# Exploring an antibody's interface with a bacterial repressor

The antibody covered a patch of helices and loops on a repressor protein from the Terrabacteria group. This surface combined aromatic side chains with a cysteine, a glutamine, a lysine and neighbouring arginines. All structures and binding outcomes described here were computed, not measured.

Target sequence: MAKSSTNVNFKLQSLRKEKNMSYESVAKEVGICKAYYWQIENGNRRLYYDLALKIANVFKLKPDELFYEYYK

Starting antibody Fv: VH: QVQLVQSGAEVKKPGASVKVSCKAFGYTFTSYDIHWVRQAPGQGLEWVGWIYPLDGKTNYAQKFQGRVTMTRDTSISTAYMELSRLRSDDTAVYYCARETPATDGLDIWGQGTMVTVSS VL: DIQMTQSPSSVSASVGDRVTIACRASESVHMNLNWYQQRPGKAPQLLIYAADDLESGVPSRFSGSGSGTDFTLTINSLQPEDFATYYCQQSYSEYLTFGGGTKLEIK

The predicted pose of the binder on its target:
Amino acid sequence: MAKSSTNVNFKLQSLRKEKNMSYESVAKEVGICKAYYWQIENGNRRLYYDLALKIANVFKLKPDELFYEYYK
Amino acid sequence: QVQLVQSGAEVKKPGASVKVSCKAFGYTFTSYDIHWVRQAPGQGLEWVGWIYPLDGKTNYAQKFQGRVTMTRDTSISTAYMELSRLRSDDTAVYYCARETPATDGLDIWGQGTMVTVSS
Amino acid sequence: DIQMTQSPSSVSASVGDRVTIACRASESVHMNLNWYQQRPGKAPQLLIYAADDLESGVPSRFSGSGSGTDFTLTINSLQPEDFATYYCQQSYSEYLTFGGGTKLEIK
């Protein structure tokens, strides 16, 4: 998928920055590489359901609280 | 042990079609994309496309759009690539390879299938 | 499509040498750059992912660096098994592309 700057998941980005976490540290917690995590934050890669769950758990949210509005 | 095992070599005439299989072992077949990459003799690697075995969604390189079809049979953990209207410059080794979010790269490759197109 | 240009196309080196291979993308691919090693007659193997992360089992003499458009693969203290062809590949675009390859030969 071609890059799009308008596809940034700003809620996810803000949550990560509030916790002072790098792409790499979130990626490590959820078992993916930093390049894939960056693509998720920018809307460029498939968000597997189990991955959505793991990412949301990093921020103590349900997947819908983080992702529903972005992907609806 | 995680591996991808491909069907054997094929010799075809121009205008024919070829269908290469790729059987997955040692992981959940439906979980990750299967890519197809080809390599003509003495040449570099060329991406053909991918299939997501869970739902069968595909994405093909523009060069192959209209000539390639990727399918799968989840009951036997097997992906397929069919290339039609073959020409001599389709002569290549065709690889299948798995992509996972753990690397965002092709971490497991099949052994390759030589397809020779000659009159 | 994002074009990937590797240089040099071939390099001749001795066991123990340090070798550097360059890969340039026609537009930014951020950190979405992988390196593969291919030995003669074998399938490629993932070597480096996300620009600078080593795949499991890859010796520490291999390293990757760069982001955006300019990337480098470095092999410190070459071993006999390192004589192979190396490919970079971007995973940023929905259409994956590979570099043309760099053949590393024994001097």

Residue numbers run sequentially along each chain, without a standard antibody scheme.

## 1. Light-chain N32H

Light-chain N32, in CDR-L1, rested against target Q39. With histidine there, predicted binding was essentially unchanged, and the starting design remained the current lead. The ring reached target A35 and W38 as well as Q39, but this broader contact brought no evident benefit.

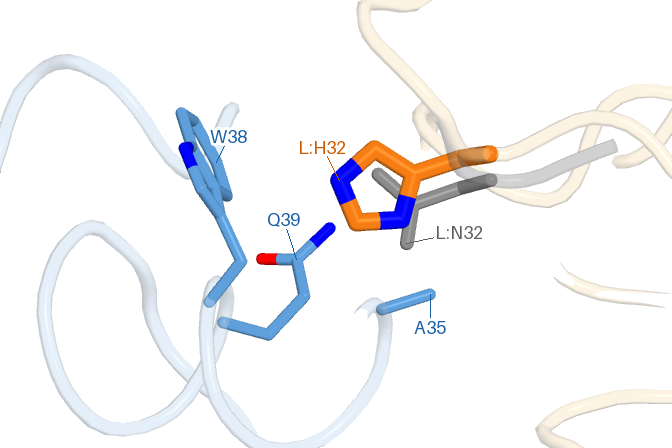
Light-chain N32H beside target A35, W38 and Q39, with the old side chain gray, the new one orange and target residues blue. Here and below, any dashes link polar atoms that lie close in one sampled model; the description keeps to bonds found in a majority of the models.

## 2. Heavy-chain D33P and light-chain Y49L

Heavy-chain D33, in CDR-H1, formed a salt bridge with target R46, while light-chain framework residue Y49 touched target C33. The mutant was far inferior by the score and was discarded. It could not be placed reliably on the target. Losing the charge, constraining the loop with proline or removing the aromatic ring could each have contributed.

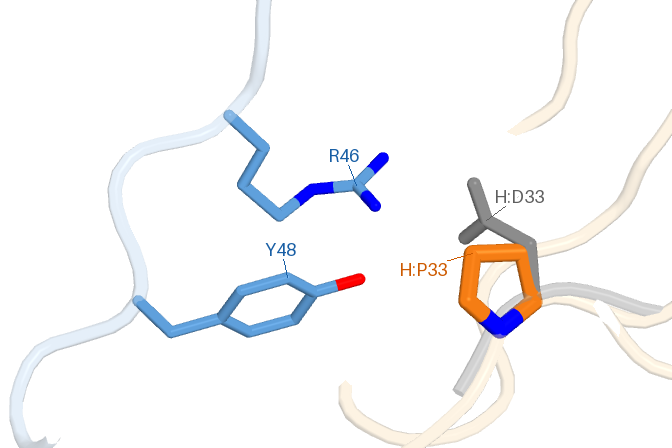
Heavy-chain D33P, overlaid on the earlier design's pose, near target R46 and Y48.

## 3. Heavy-chain D104S

In CDR-H3, heavy-chain D104 lay against target Y36 and paired with the charge of R45. Serine left the score about level and was not kept. It still touched Y36 and hydrogen-bonded to R45, while heavy-chain E99 and D55 gained salt bridges to target R45 and R46, respectively. Backbone hydrogen bonds lost elsewhere may have offset those gains.

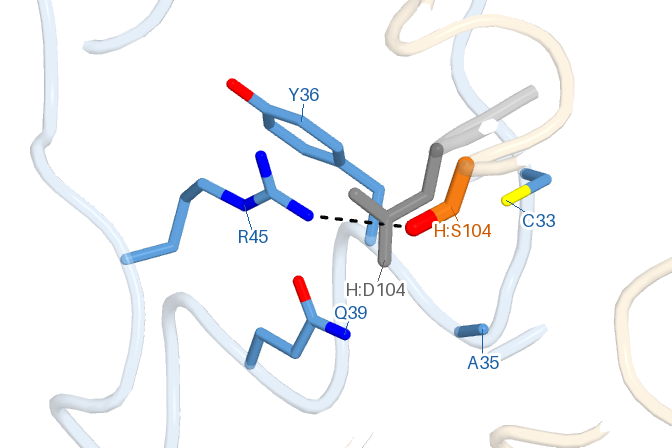
Heavy-chain D104S with target Y36, Q39 and R45.

## 4. Light-chain Y49N and D52E

Light-chain Y49 contacted target C33, and light-chain D52, in CDR-L2, formed a salt bridge with target K34. Predicted binding was weaker, so the current lead stood. Glutamate preserved the bridge, but asparagine only grazed C33, and light-chain D53 lost its own bridge to K34. Either loss might explain the decline.

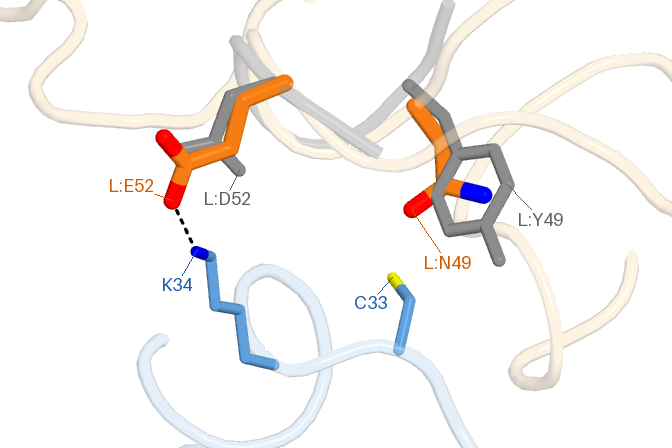
Light-chain Y49N and D52E beside target C33 and K34.

## 5. Heavy-chain T103Y and D104S

This mutant combined tyrosine at heavy-chain T103, which only brushed target C33, with serine at D104, the partner of target Y36 and R45. It was dropped for much weaker predicted binding, and its position on the target was uncertain. Because D104S alone had been neutral, suspicion fell on the bulky tyrosine, alone or in combination.

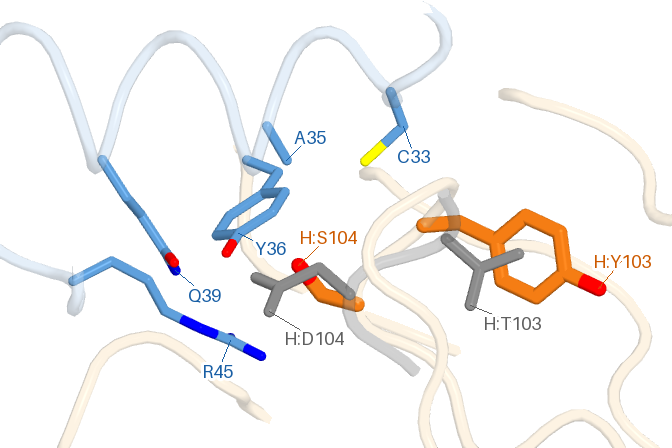
Heavy-chain T103Y and D104S near target C33, Y36 and R45.

## 6. Heavy-chain P101V

Heavy-chain P101, in CDR-H3, nestled against target I32, Y36 and Y48, and its backbone hydrogen-bonded to that of C33. By the score, valine was far inferior and was rejected. No dependable complex emerged. Proline's ring probably held the loop in a shape suited to these contacts.

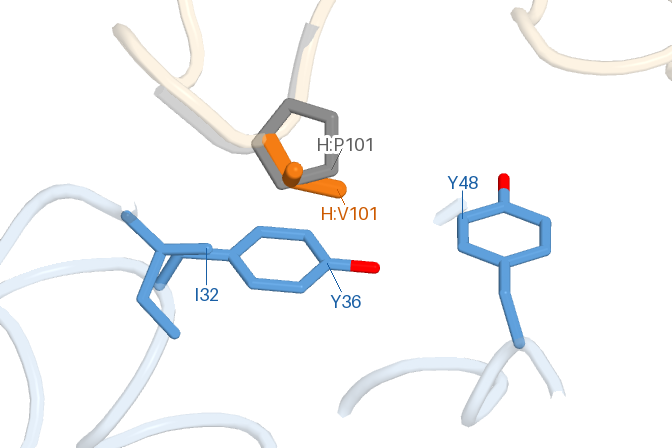
Heavy-chain P101V among target I32, Y36 and Y48.

## 7. Heavy-chain D104A

Alanine removed the carboxylate through which heavy-chain D104, lying beside target Y36, engaged target R45. Predicted binding was stronger, and this mutant became the current lead.

Alanine retained the Y36 contact, heavy-chain E99 took over the bridge to R45, and light-chain M31 reached target W38. The neutral serine mutant had also gained the E99 bridge, so that alone seemed insufficient. A small nonpolar side chain may have suited the aromatic neighbour better, with no polar group to strip of water.

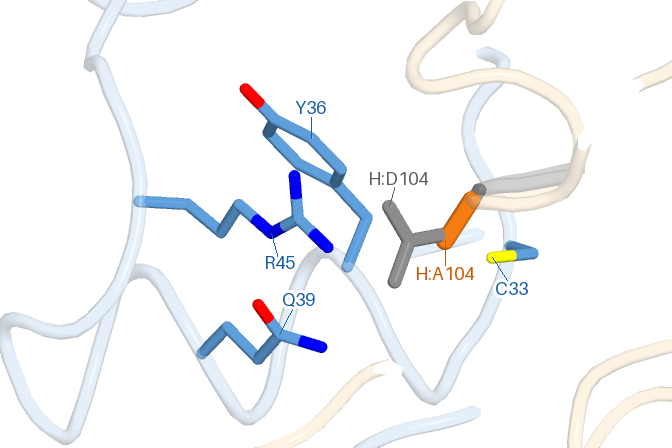
Heavy-chain D104A with target C33, Y36, Q39 and R45.

## 8. Light-chain N32S and Y92G

In the current lead, light-chain N32 hydrogen-bonded to target Q39. Light-chain Y92, in CDR-L3, touched target W38 and hydrogen-bonded to S5. The mutant was superior by the score, and both substitutions were carried forward alongside heavy-chain D104A.

Serine kept the bond to Q39, and the glycine backbone bonded to target N44. Light-chain S91 gained a hydrogen bond to Q39 and light-chain H30 met target Y23, although light-chain M31 lost contact with target A35 and W38. Smaller residues may have let the loops settle differently, but neither substitution was tested alone.

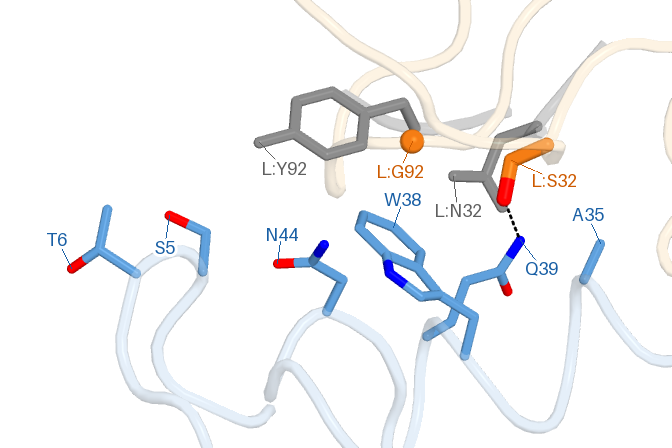
Light-chain N32S and Y92G near target S5, W38, Q39 and N44.

## 9. Heavy-chain E99D and light-chain A50Y

Heavy-chain E99, in CDR-H3, bridged to target R45. Light-chain A50, in CDR-L2, sat against target C33 and K34, with a backbone hydrogen bond to the latter. Predicted binding became far weaker, and the pair was discarded. The bound arrangement was unresolved. The shorter acid might have fallen short of R45, or tyrosine might have crowded the target.

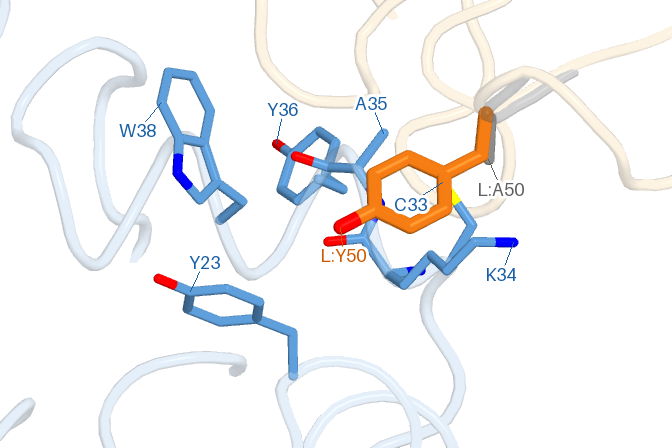
Light-chain A50Y, overlaid on the earlier design's pose, near target C33, K34 and A35.

## 10. Heavy-chain E99Q

This substitution neutralised heavy-chain E99, the salt-bridge partner of target R45, while preserving its length. The score hardly moved, and the current lead stayed. Glutamine hydrogen-bonded to R45, while target R46 exchanged its bridge with heavy-chain D55 for bridges with heavy-chain D33 and light-chain E94. A polar group with enough reach apparently sufficed, perhaps helped by that rearrangement.

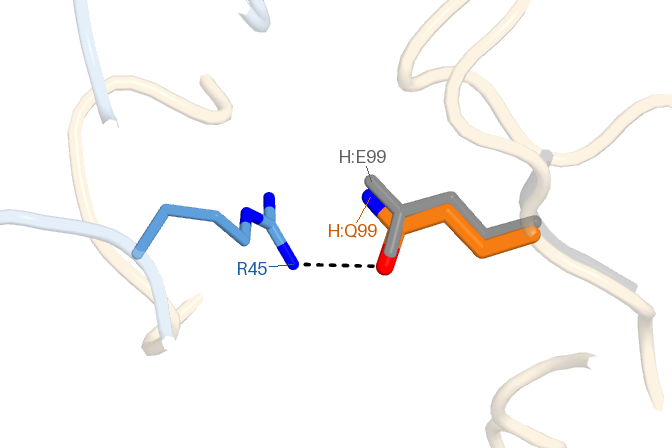
Heavy-chain E99Q beside target R45.

## 11. Heavy-chain Y52R and A104T

Heavy-chain Y52, in CDR-H2, lay against target R46 and Y48, and heavy-chain A104 touched target Y36. The result was far inferior by the score and was set aside. Arginine kept those neighbours but put a positive charge near R46, making repulsion a plausible cause. Threonine touched target C33 as well as Y36, and light-chain hydrogen bonds to target K34 and Q39 were lost, so its added bulk may also have mattered.

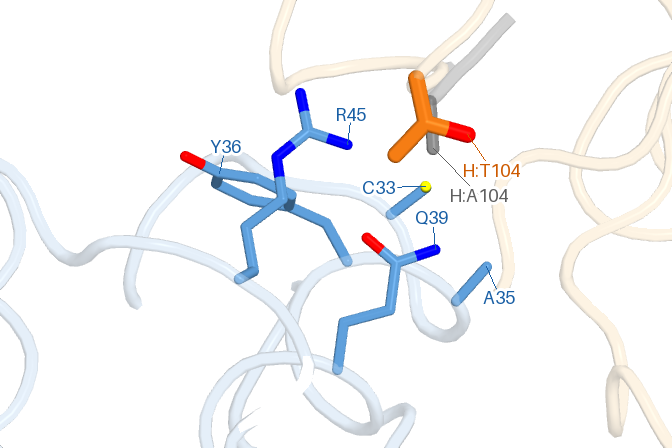
Heavy-chain A104T with target C33, Y36 and R45.

## 12. Light-chain S32R

Light-chain S32 hydrogen-bonded to target Q39. Arginine gave weaker predicted binding, so serine was retained. The new side chain touched Q39 without that bond, and light-chain H30 lost target Y23. Since histidine had been tolerated in the starting design, arginine's length or charge seemed a likelier problem than the missing bond alone.

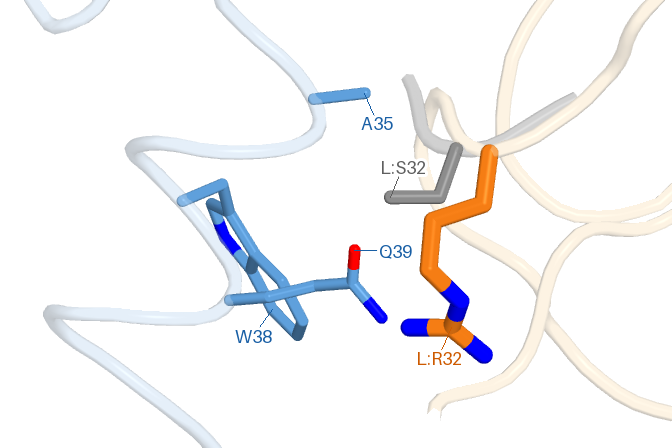
Light-chain S32R beside target A35, W38 and Q39.

## 13. Light-chain H30F and E94D

Light-chain H30, in CDR-L1, leaned on target Y23 and W38, whereas light-chain E94, in CDR-L3, had no persistent partner. Predicted binding was comparable, and neither substitution was adopted. Phenylalanine kept the aromatic contacts and aspartate merely skimmed target N44, suggesting that either ring could serve at position 30.

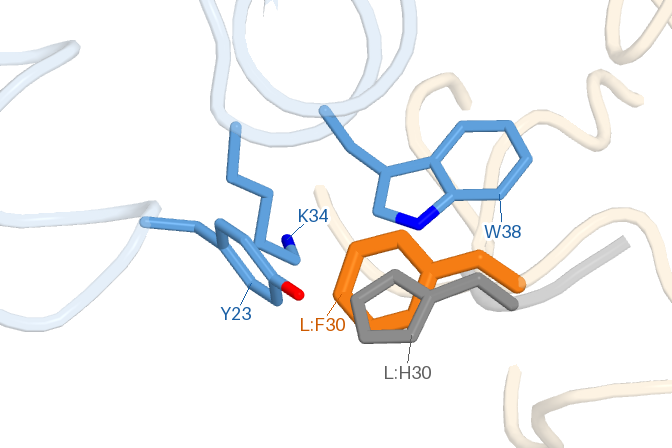
Light-chain H30F with target Y23, K34 and W38.

## 14. Light-chain V29Y and Y49D

Light-chain V29, in CDR-L1, made glancing contact with target W38, and light-chain Y49 rested on target C33. This mutant proved far inferior by the score and was not kept. With no trustworthy binding geometry, contacts could not explain why. Tyrosine might have distorted CDR-L1, or aspartate might have suited the cysteine poorly.

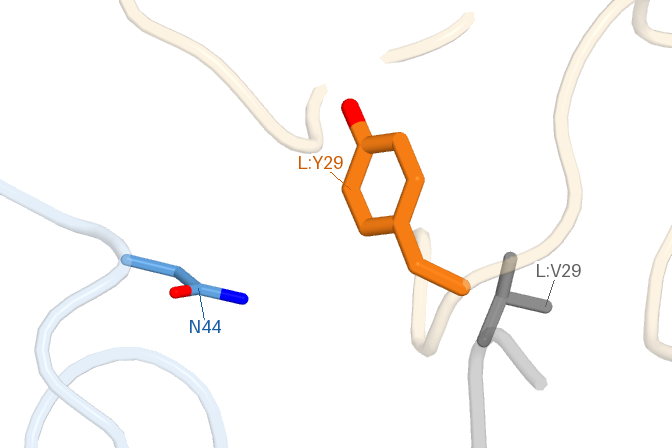
Light-chain V29Y near target N44.

## 15. Light-chain A50M

Methionine replaced light-chain A50, whose methyl group sat by target C33 and K34. Predicted binding was much weaker, leaving the current lead in place. The mutant had no well-defined placement on the target. Together with the earlier tyrosine-containing pair, this suggested little room at position 50.

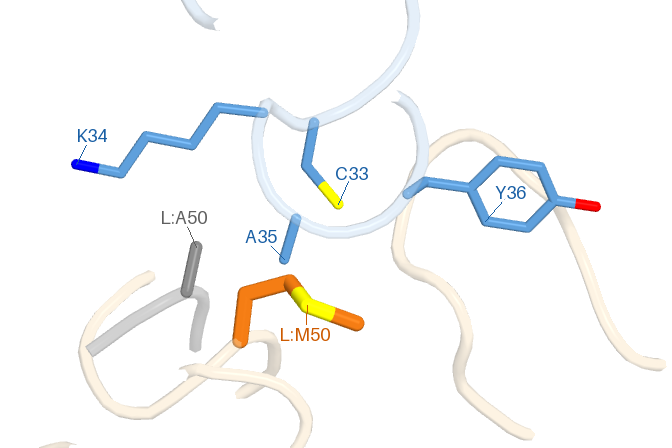
Light-chain A50M beside target C33, K34, A35 and Y36.

## The final design and what the predictions favored

The best design carried heavy-chain D104A with light-chain N32S and Y92G. Its predicted binding was far stronger than that of the starting antibody, although confidence in the modelled interface was moderate.

Final sequence: VH: QVQLVQSGAEVKKPGASVKVSCKAFGYTFTSYDIHWVRQAPGQGLEWVGWIYPLDGKTNYAQKFQGRVTMTRDTSISTAYMELSRLRSDDTAVYYCARETPATAGLDIWGQGTMVTVSS VL: DIQMTQSPSSVSASVGDRVTIACRASESVHMSLNWYQQRPGKAPQLLIYAADDLESGVPSRFSGSGSGTDFTLTINSLQPEDFATYYCQQSGSEYLTFGGGTKLEIK

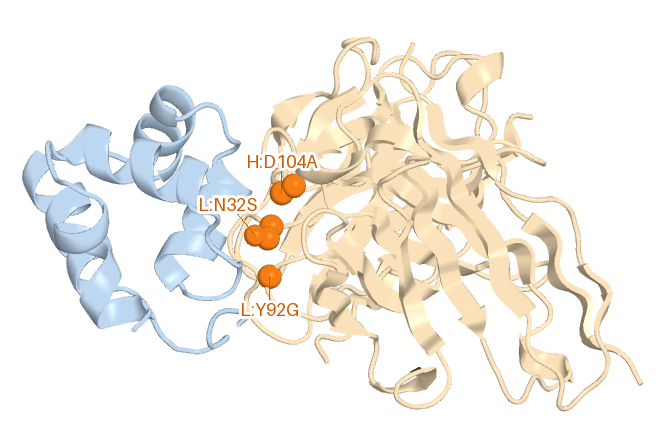
The final complex, with the target pale blue, the antibody pale orange and side chains differing from the start as orange spheres.

Around target I32, C33 and Y36, the predictions favored proline at heavy-chain 101 and a small, nonpolar alanine at heavy-chain 104. Near target C33 and K34, they favored keeping light-chain A50 small and probably Y49 aromatic, though Y49 was never changed alone. Light-chain S32 and G92 were favored as a pair, offering hydrogen bonds to target Q39 and N44, while a ring at light-chain 30 met target Y23 and W38.

The target's positive charges were matched by acids: light-chain D52 and D53 at K34, heavy-chain D33 and E99 at R45, and heavy-chain D55 at R46. Glutamine could stand in at heavy-chain 99, and heavy-chain Y52 supplied a neutral ring against target R46 and Y48.

The clearest things to avoid were replacing heavy-chain P101, enlarging light-chain A50 and putting arginine at light-chain 32. Paired substitutions also cautioned, less directly, against bulk at heavy-chain 103 and arginine at heavy-chain 52.